# Swapping side chains on a minibinder for a PadR regulator

The target is a transcription regulator PadR N-terminal domain-containing protein from Actinomycetes.

Target sequence: MPLDASRNSLVLPILGLLADRPAHAYDLAGRLRERCGHLPVTRSTVATLLKSMARAGLVSAREPGRVGNRPPRTVYETTEAGVAGFHRKVEDGLRDSPAASMDFVLAVGYAGVLPAEDAATILEQRAARLATTAEVPGRGPLEAGYWQGLVSAEIAWISALAGRIRAGEDVWDENPGPVPSTANA

Starting binder: MEDEEAYRLIARIFLEFMRRRRAASGPVGPATARRYYREIYESVRRLRREGLSDEEIFSRVLEAL

Co-folded model of the target and the binder:
Amino acid sequence: MPLDASRNSLVLPILGLLADRPAHAYDLAGRLRERCGHLPVTRSTVATLLKSMARAGLVSAREPGRVGNRPPRTVYETTEAGVAGFHRKVEDGLRDSPAASMDFVLAVGYAGVLPAEDAATILEQRAARLATTAEVPGRGPLEAGYWQGLVSAEIAWISALAGRIRAGEDVWDENPGPVPSTANA
Amino acid sequence: MEDEEAYRLIARIFLEFMRRRRAASGPVGPATARRYYREIYESVRRLRREGLSDEEIFSRVLEAL
């Protein structure tokens, strides 16, 4: 099956970082490593994704910065289609990503782009889906127990966050407390 | 929740606003950029429900920011 670059987990944060400002590939790779913790982000992966995203119309490459005696560096910026795609990826990542996945964590980091009621609705839908998800066949009892614990923790966290949003709390600008759930939380 | 035309209008306003803001005031922090996006989205959705054209919405939202 050919690799679909539009499905790579890094596409969302690349679009988010470029929506903040234009950047070259190596700057993006550094910013992704800072944002995504211990994800194995390489310059070559980011460069390949940017080329694929440019072919798909999600970003545009600008002419290299200067002519002369120093290497020019391609600057990427997101397009209107890229920003629209970013918005959809945030919604889809919140709603449809696998339980306890990096895709969910990455989407959570951008949930503040949604109106509060939309974010709460999506989180409630996700919690309901996770609560009714059947066990994966073939898991051993220790593996199943581990995954059940992770799913239960995520449901509890999501439900509490949605409740805070429904209560009118401004959760988006609050710094997380000293009890993180993951390294990227 | 919105159709493609709405997402594209939101994106167009956001990109133009961010370009102007960076030119006027320098870099915008990520949390601030997310807040601007949300505010633009809420405004566009409200004005489309009121029946304004995309051109009217673009001008009004951009001026209000």

All structures and binding outcomes here were predicted by computer, and none was measured.

## Trial 1: P30L and Y37R

After P30L and Y37R, the binder showed a large loss in predicted affinity relative to the starting design. Its Tyr37 had rested against the target's Val83, His87 and Val113, hydrogen bonding to His87. Arg37 kept Val113 but turned toward target Phe86 and Asp20, forming a salt bridge with the latter. The new Leu30 also leaned on Asp20. Losing the ring probably hurt, though the swaps were not separated.

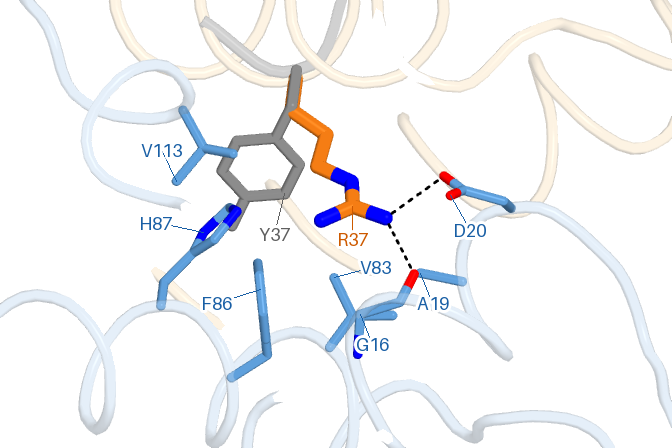
Y37R near target Asp20, Val83, Phe86, His87 and Val113, with the old side chain gray, the new one orange and target residues blue. These views use one predicted model apiece and draw its polar contacts as dashes; the discussion ignores those that don't recur across predictions.

## Trial 2: L15E

With L15E, predicted binding went down sharply. Leu15, on the binder's first helix, had nestled against target Thr79, Glu80 and Val83. The variant could not be placed reliably, but a charge beside a greasy valine and another acid is plausibly a poor fit.

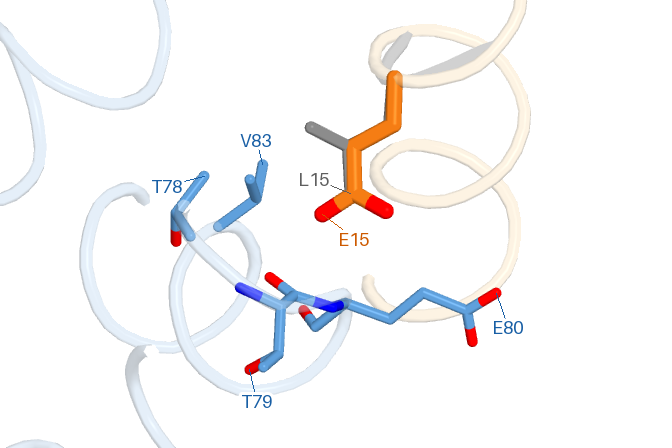
L15E, overlaid on the earlier pose, beside target Thr79, Glu80 and Val83.

## Trial 3: R12K and Y37K

In the R12K and Y37K variant, the binder's modelled hold was much weaker. Lys12 still touched target Glu80, as arginine had. Lys37, on the second helix, gave up target Val83 and His87 and picked up Phe86, making it the likelier culprit.

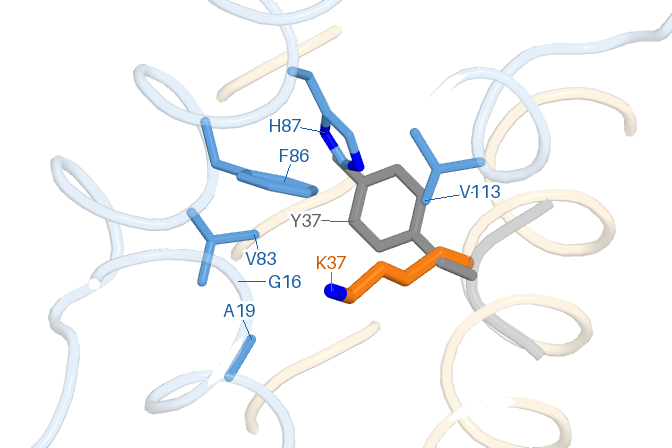
Y37K among target Val83, Phe86, His87 and Val113.

## Trial 4: E42Q

E42Q rendered the binder about equally potent in the prediction, so the starting design remained the current lead. Both side chains lay against target Pro115, suggesting that this contact did not need a charge.

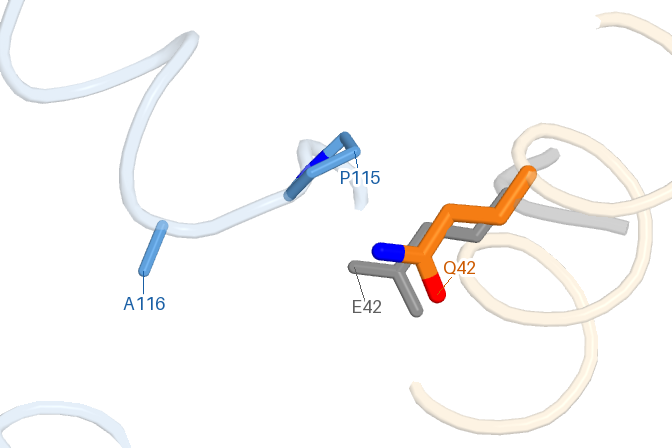
E42Q beside target Pro115 and Ala116.

## Trial 5: R34Q

After R34Q, computed affinity was on a par with the current lead. The binder's Arg34 had sat near another positive charge, target Arg35. Glutamine removed that pairing, stayed against target Tyr110 and Val113, and hydrogen bonded to the backbone of Gly109. The tidier chemistry brought no clear benefit, and the swap was dropped.

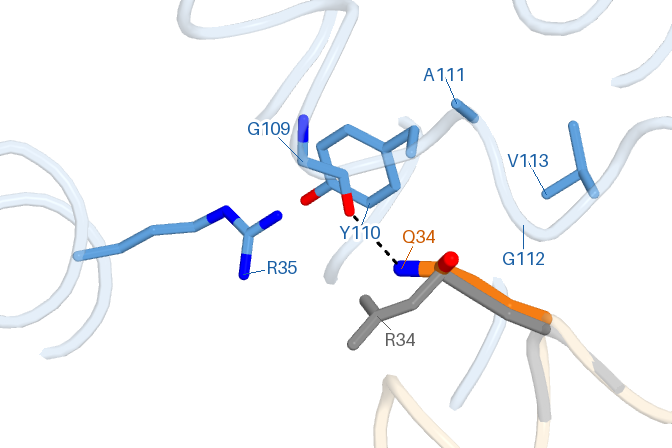
R34Q near target Arg35, Gly109, Tyr110 and Val113.

## Trial 6: R22Q

With R22Q, predicted binding stayed roughly put, and the swap was not kept. Glutamine preserved this first-helix position's hydrogen bond to the backbone of target Asp20. It lost touch with target Arg21, apparently at little cost.

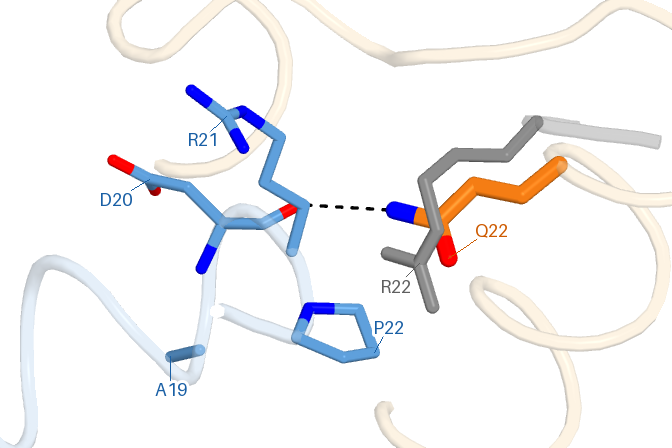
R22Q beside target Asp20 and Arg21.

## Trial 7: A11R and Y37F

In the A11R and Y37F variant, the predicted hold was far weaker. The binder's small Ala11 had fitted against target Glu80 and Val83, whereas Arg11 met Ala84, and the binder shifted position. Phe37 lacked the hydroxyl that had bonded to target His87, and it left Val113. Crowding at position 11, the missing hydroxyl, or both could be responsible.

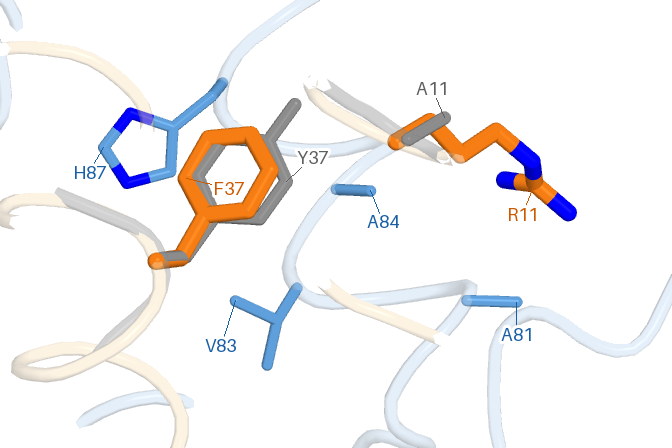
Y37F and A11R near target Val83, Ala84 and His87, with the old binder overlaid on the new pose.

## Trial 8: M18R and R45K

M18R and R45K rendered the binder far less potent in the model. Its Met18 had lain against target Asp20, while Arg18 hydrogen bonded to the target backbone at Leu18 and Ala19. Lys45 retained the salt bridge to target Asp118 but lost Pro115. New hydrogen bonds may not repay the cost of pulling a charge out of water, though neither swap was tested alone.

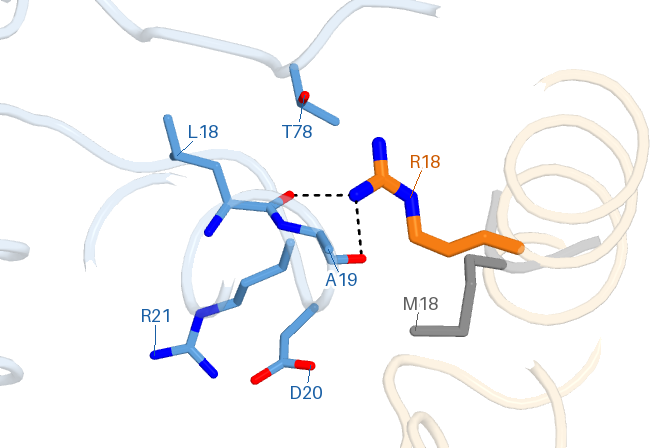
M18R beside target Leu18, Ala19 and Asp20.

## Trial 9: Y7F and R45K

After Y7F and R45K, the binder lost predicted affinity. Phe7, on the first helix, still covered target Ala84, His87 and Arg88 but could not make tyrosine's hydrogen bond to Glu91. Lys45 again let go of target Pro115. Either loss might explain the decline.

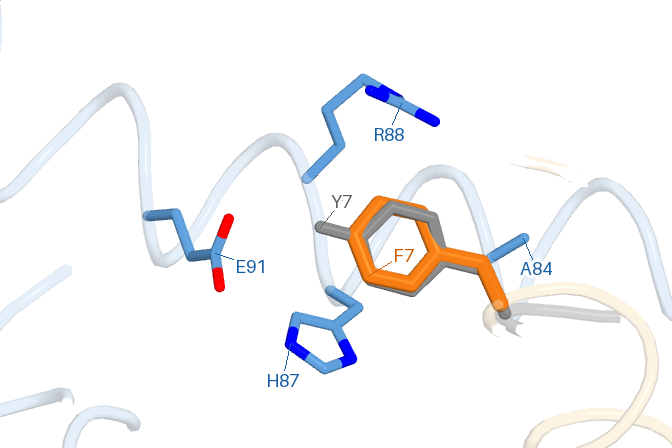
Y7F among target Ala84, His87, Arg88 and Glu91.

## Trial 10: Y37E

With Y37E alone, computed binding fell steeply. Glutamate still hydrogen bonded to target His87 and touched Val113, but traded Val83 for Phe86. The binder's Tyr41 also switched its hydrogen bond from target Asp118 to Glu91. A bond to His87 seemed insufficient by itself, probably because this largely hydrophobic site suits a neutral ring better than a charge.

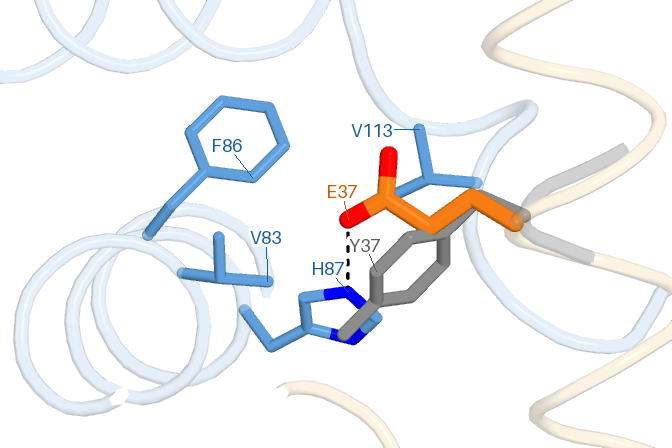
Y37E among target Val83, Phe86, His87 and Val113.

## Trial 11: E4L and R38T

In the E4L and R38T variant, the modelled grip was much weaker. Leu4 forfeited a salt bridge to target Arg88 and found no lasting partner. The binder's Arg38 had stretched along target Gly112 to Pro115 and reached Trp172, while the shorter threonine offered only hydrogen bonds to the Gly112 and Val113 backbone. Both losses may have contributed.

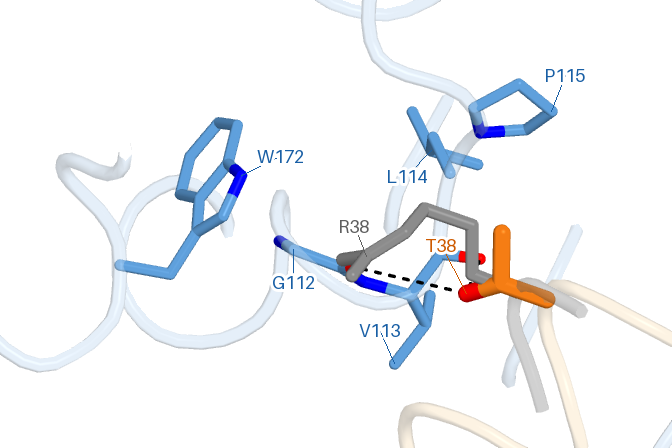
R38T near target Gly112, Val113, Leu114, Pro115 and Trp172.

## Trial 12: R12K

R12K left the binder's predicted potency about the same and was not carried forward. Lysine met target Glu80 just as arginine had. This points to Y37K as the source of the loss in trial 3.

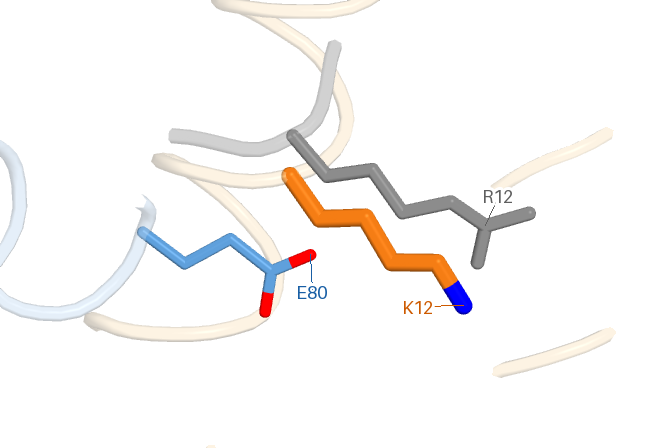
R12K beside target Glu80.

## Trial 13: Y37D and Y41K

After Y37D and Y41K, predicted affinity was far below that of the current lead. The binder's Tyr41, one turn from Tyr37, had pressed against target His87, Leu114 and Pro115 and hydrogen bonded to Asp118. No dependable arrangement emerged for the variant. Replacing both rings with charges presumably stripped away much of the packing around target His87.

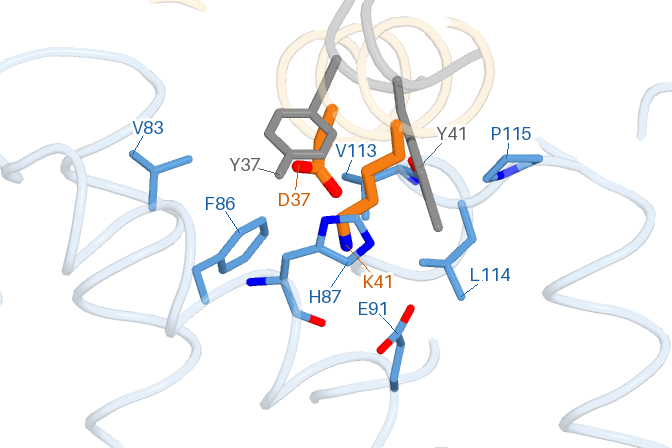
Y41K and Y37D, overlaid on the earlier pose, near target Val83, His87, Val113 and Pro115.

## Trial 14: Y41H

With Y41H, predicted binding went up, and this variant became the current lead. Histidine kept a ring against target His87 and Pro115 but lost Leu114 and the hydrogen bond to Asp118. Elsewhere, the binder's Glu2 came near that same acid, and its Arg45 left target Pro115. A smaller ring may fit more comfortably, but the contacts do not explain the gain.

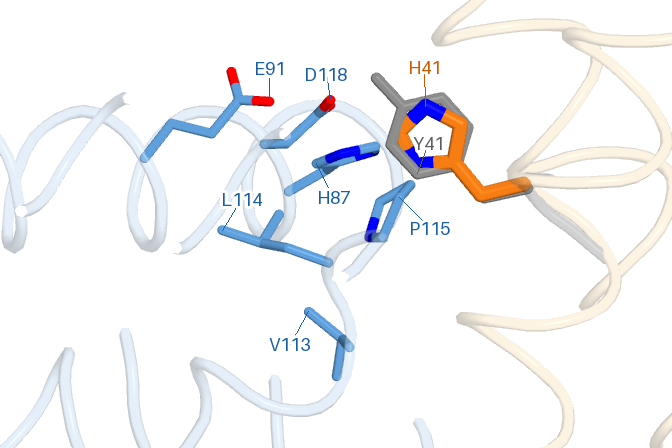
Y41H near target His87, Leu114, Pro115 and Asp118.

## Trial 15: Y7L and A33S

In the variant adding Y7L and A33S, the computed hold was stronger, and both swaps joined Y41H in the current lead. Leu7 stayed against target His87 and Arg88 while giving up Glu91. On the second helix, Ala33 had only grazed target Asp20, and serine's hydroxyl now hydrogen bonded to it. That bond is a plausible source of the gain, but the credit belongs to the pair.

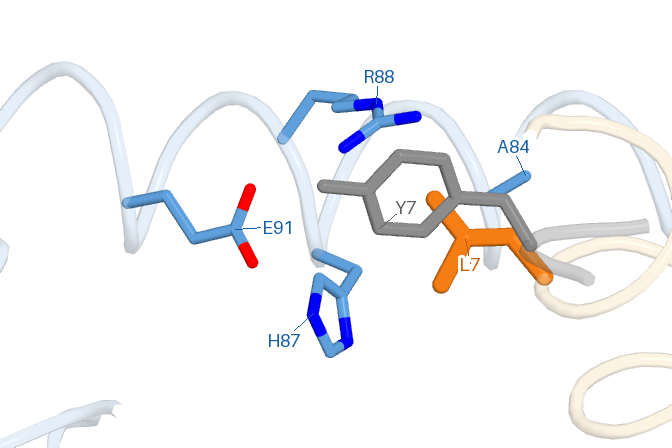
Y7L near target His87, Arg88 and Glu91.

## Trial 16: L15G and R38Q

L15G and R38Q rendered the binder far less potent than the current lead in the prediction. Glycine removed the side chain facing target Thr79, Glu80 and Val83, and it tends to loosen helices. Glutamine shortened the one lying along target Val113, Leu114 and Pro115. The variant's placement was uncertain, so damage at either site is an inference.

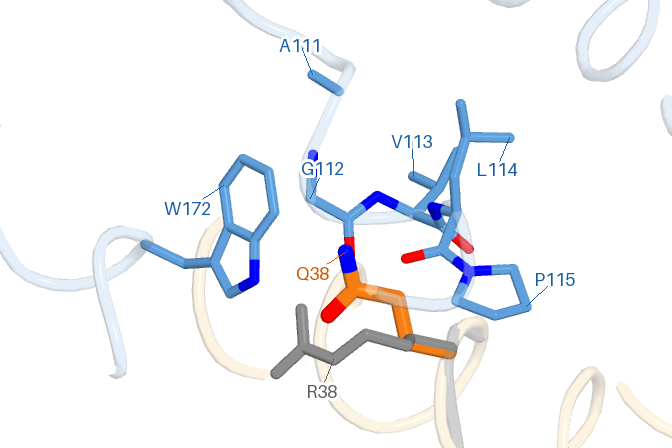
R38Q, overlaid on the earlier pose, beside target Gly112, Val113, Leu114 and Pro115.

## Trial 17: R12L and R45P

After R12L and R45P, the binder showed a large drop in expected affinity. Leu12 still touched target Glu80. In the current lead, Arg45 formed salt bridges with target Glu117 and Asp118, and proline lost both. Since proline also disrupts helices, it is the stronger suspect, though it was not tested alone.

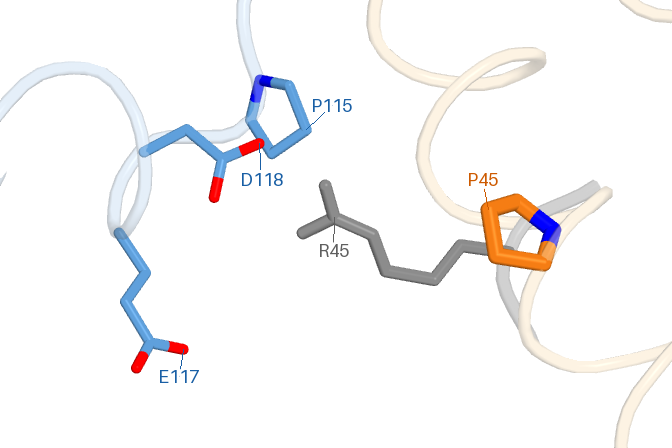
R45P near target Pro115, Glu117 and Asp118.

## The resulting design

The best design overall carried Y7L, A33S and Y41H. It was predicted to bind better than the starting design, with a confidently modelled interface.

Final sequence: MEDEEALRLIARIFLEFMRRRRAASGPVGPATSRRYYREIHESVRRLRREGLSDEEIFSRVLEAL

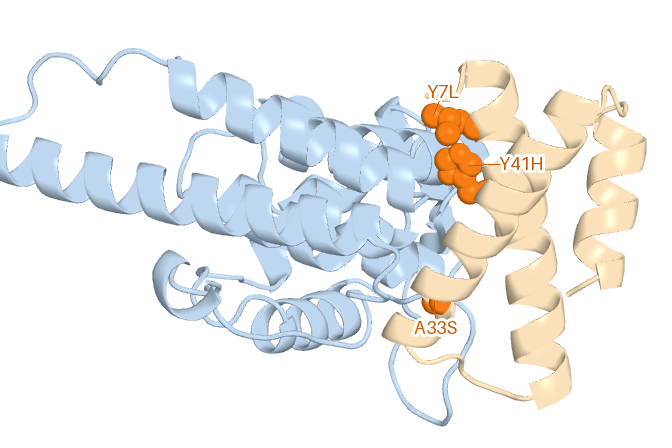
The final complex, with the target pale blue, the binder pale orange, and Y7L, A33S and Y41H as orange spheres.

## What this target wants

The predictions favored an uncharged core shared between two binder helices. Leu15 supplied a hydrophobic side chain near target Val83, and Tyr37 supplied a ring against Val83, His87 and Val113, plus a hydrogen bond to His87. These two had the firmest evidence, since glutamate at either one sharply reduced predicted binding. At binder position 41, histidine was favored over tyrosine.

Paired swaps gave more tentative support for the binder's Leu7 with Ser33, a small Ala11, a nonpolar Met18, and Glu4 opposite target Arg88. They also pointed to long arginines at binder positions 38 and 45, the first lying along target Gly112 to Pro115 and the second meeting Glu117 and Asp118. Binder positions 12, 22, 34 and 42 each tolerated a mild polar swap.

The predictions argued against charges in the core, and less directly against bulk at binder position 11, shortening Arg38, or putting glycine or proline at helical contact sites. An extra hydrogen bond was no guarantee of better predicted binding, especially when packing was lost along the way.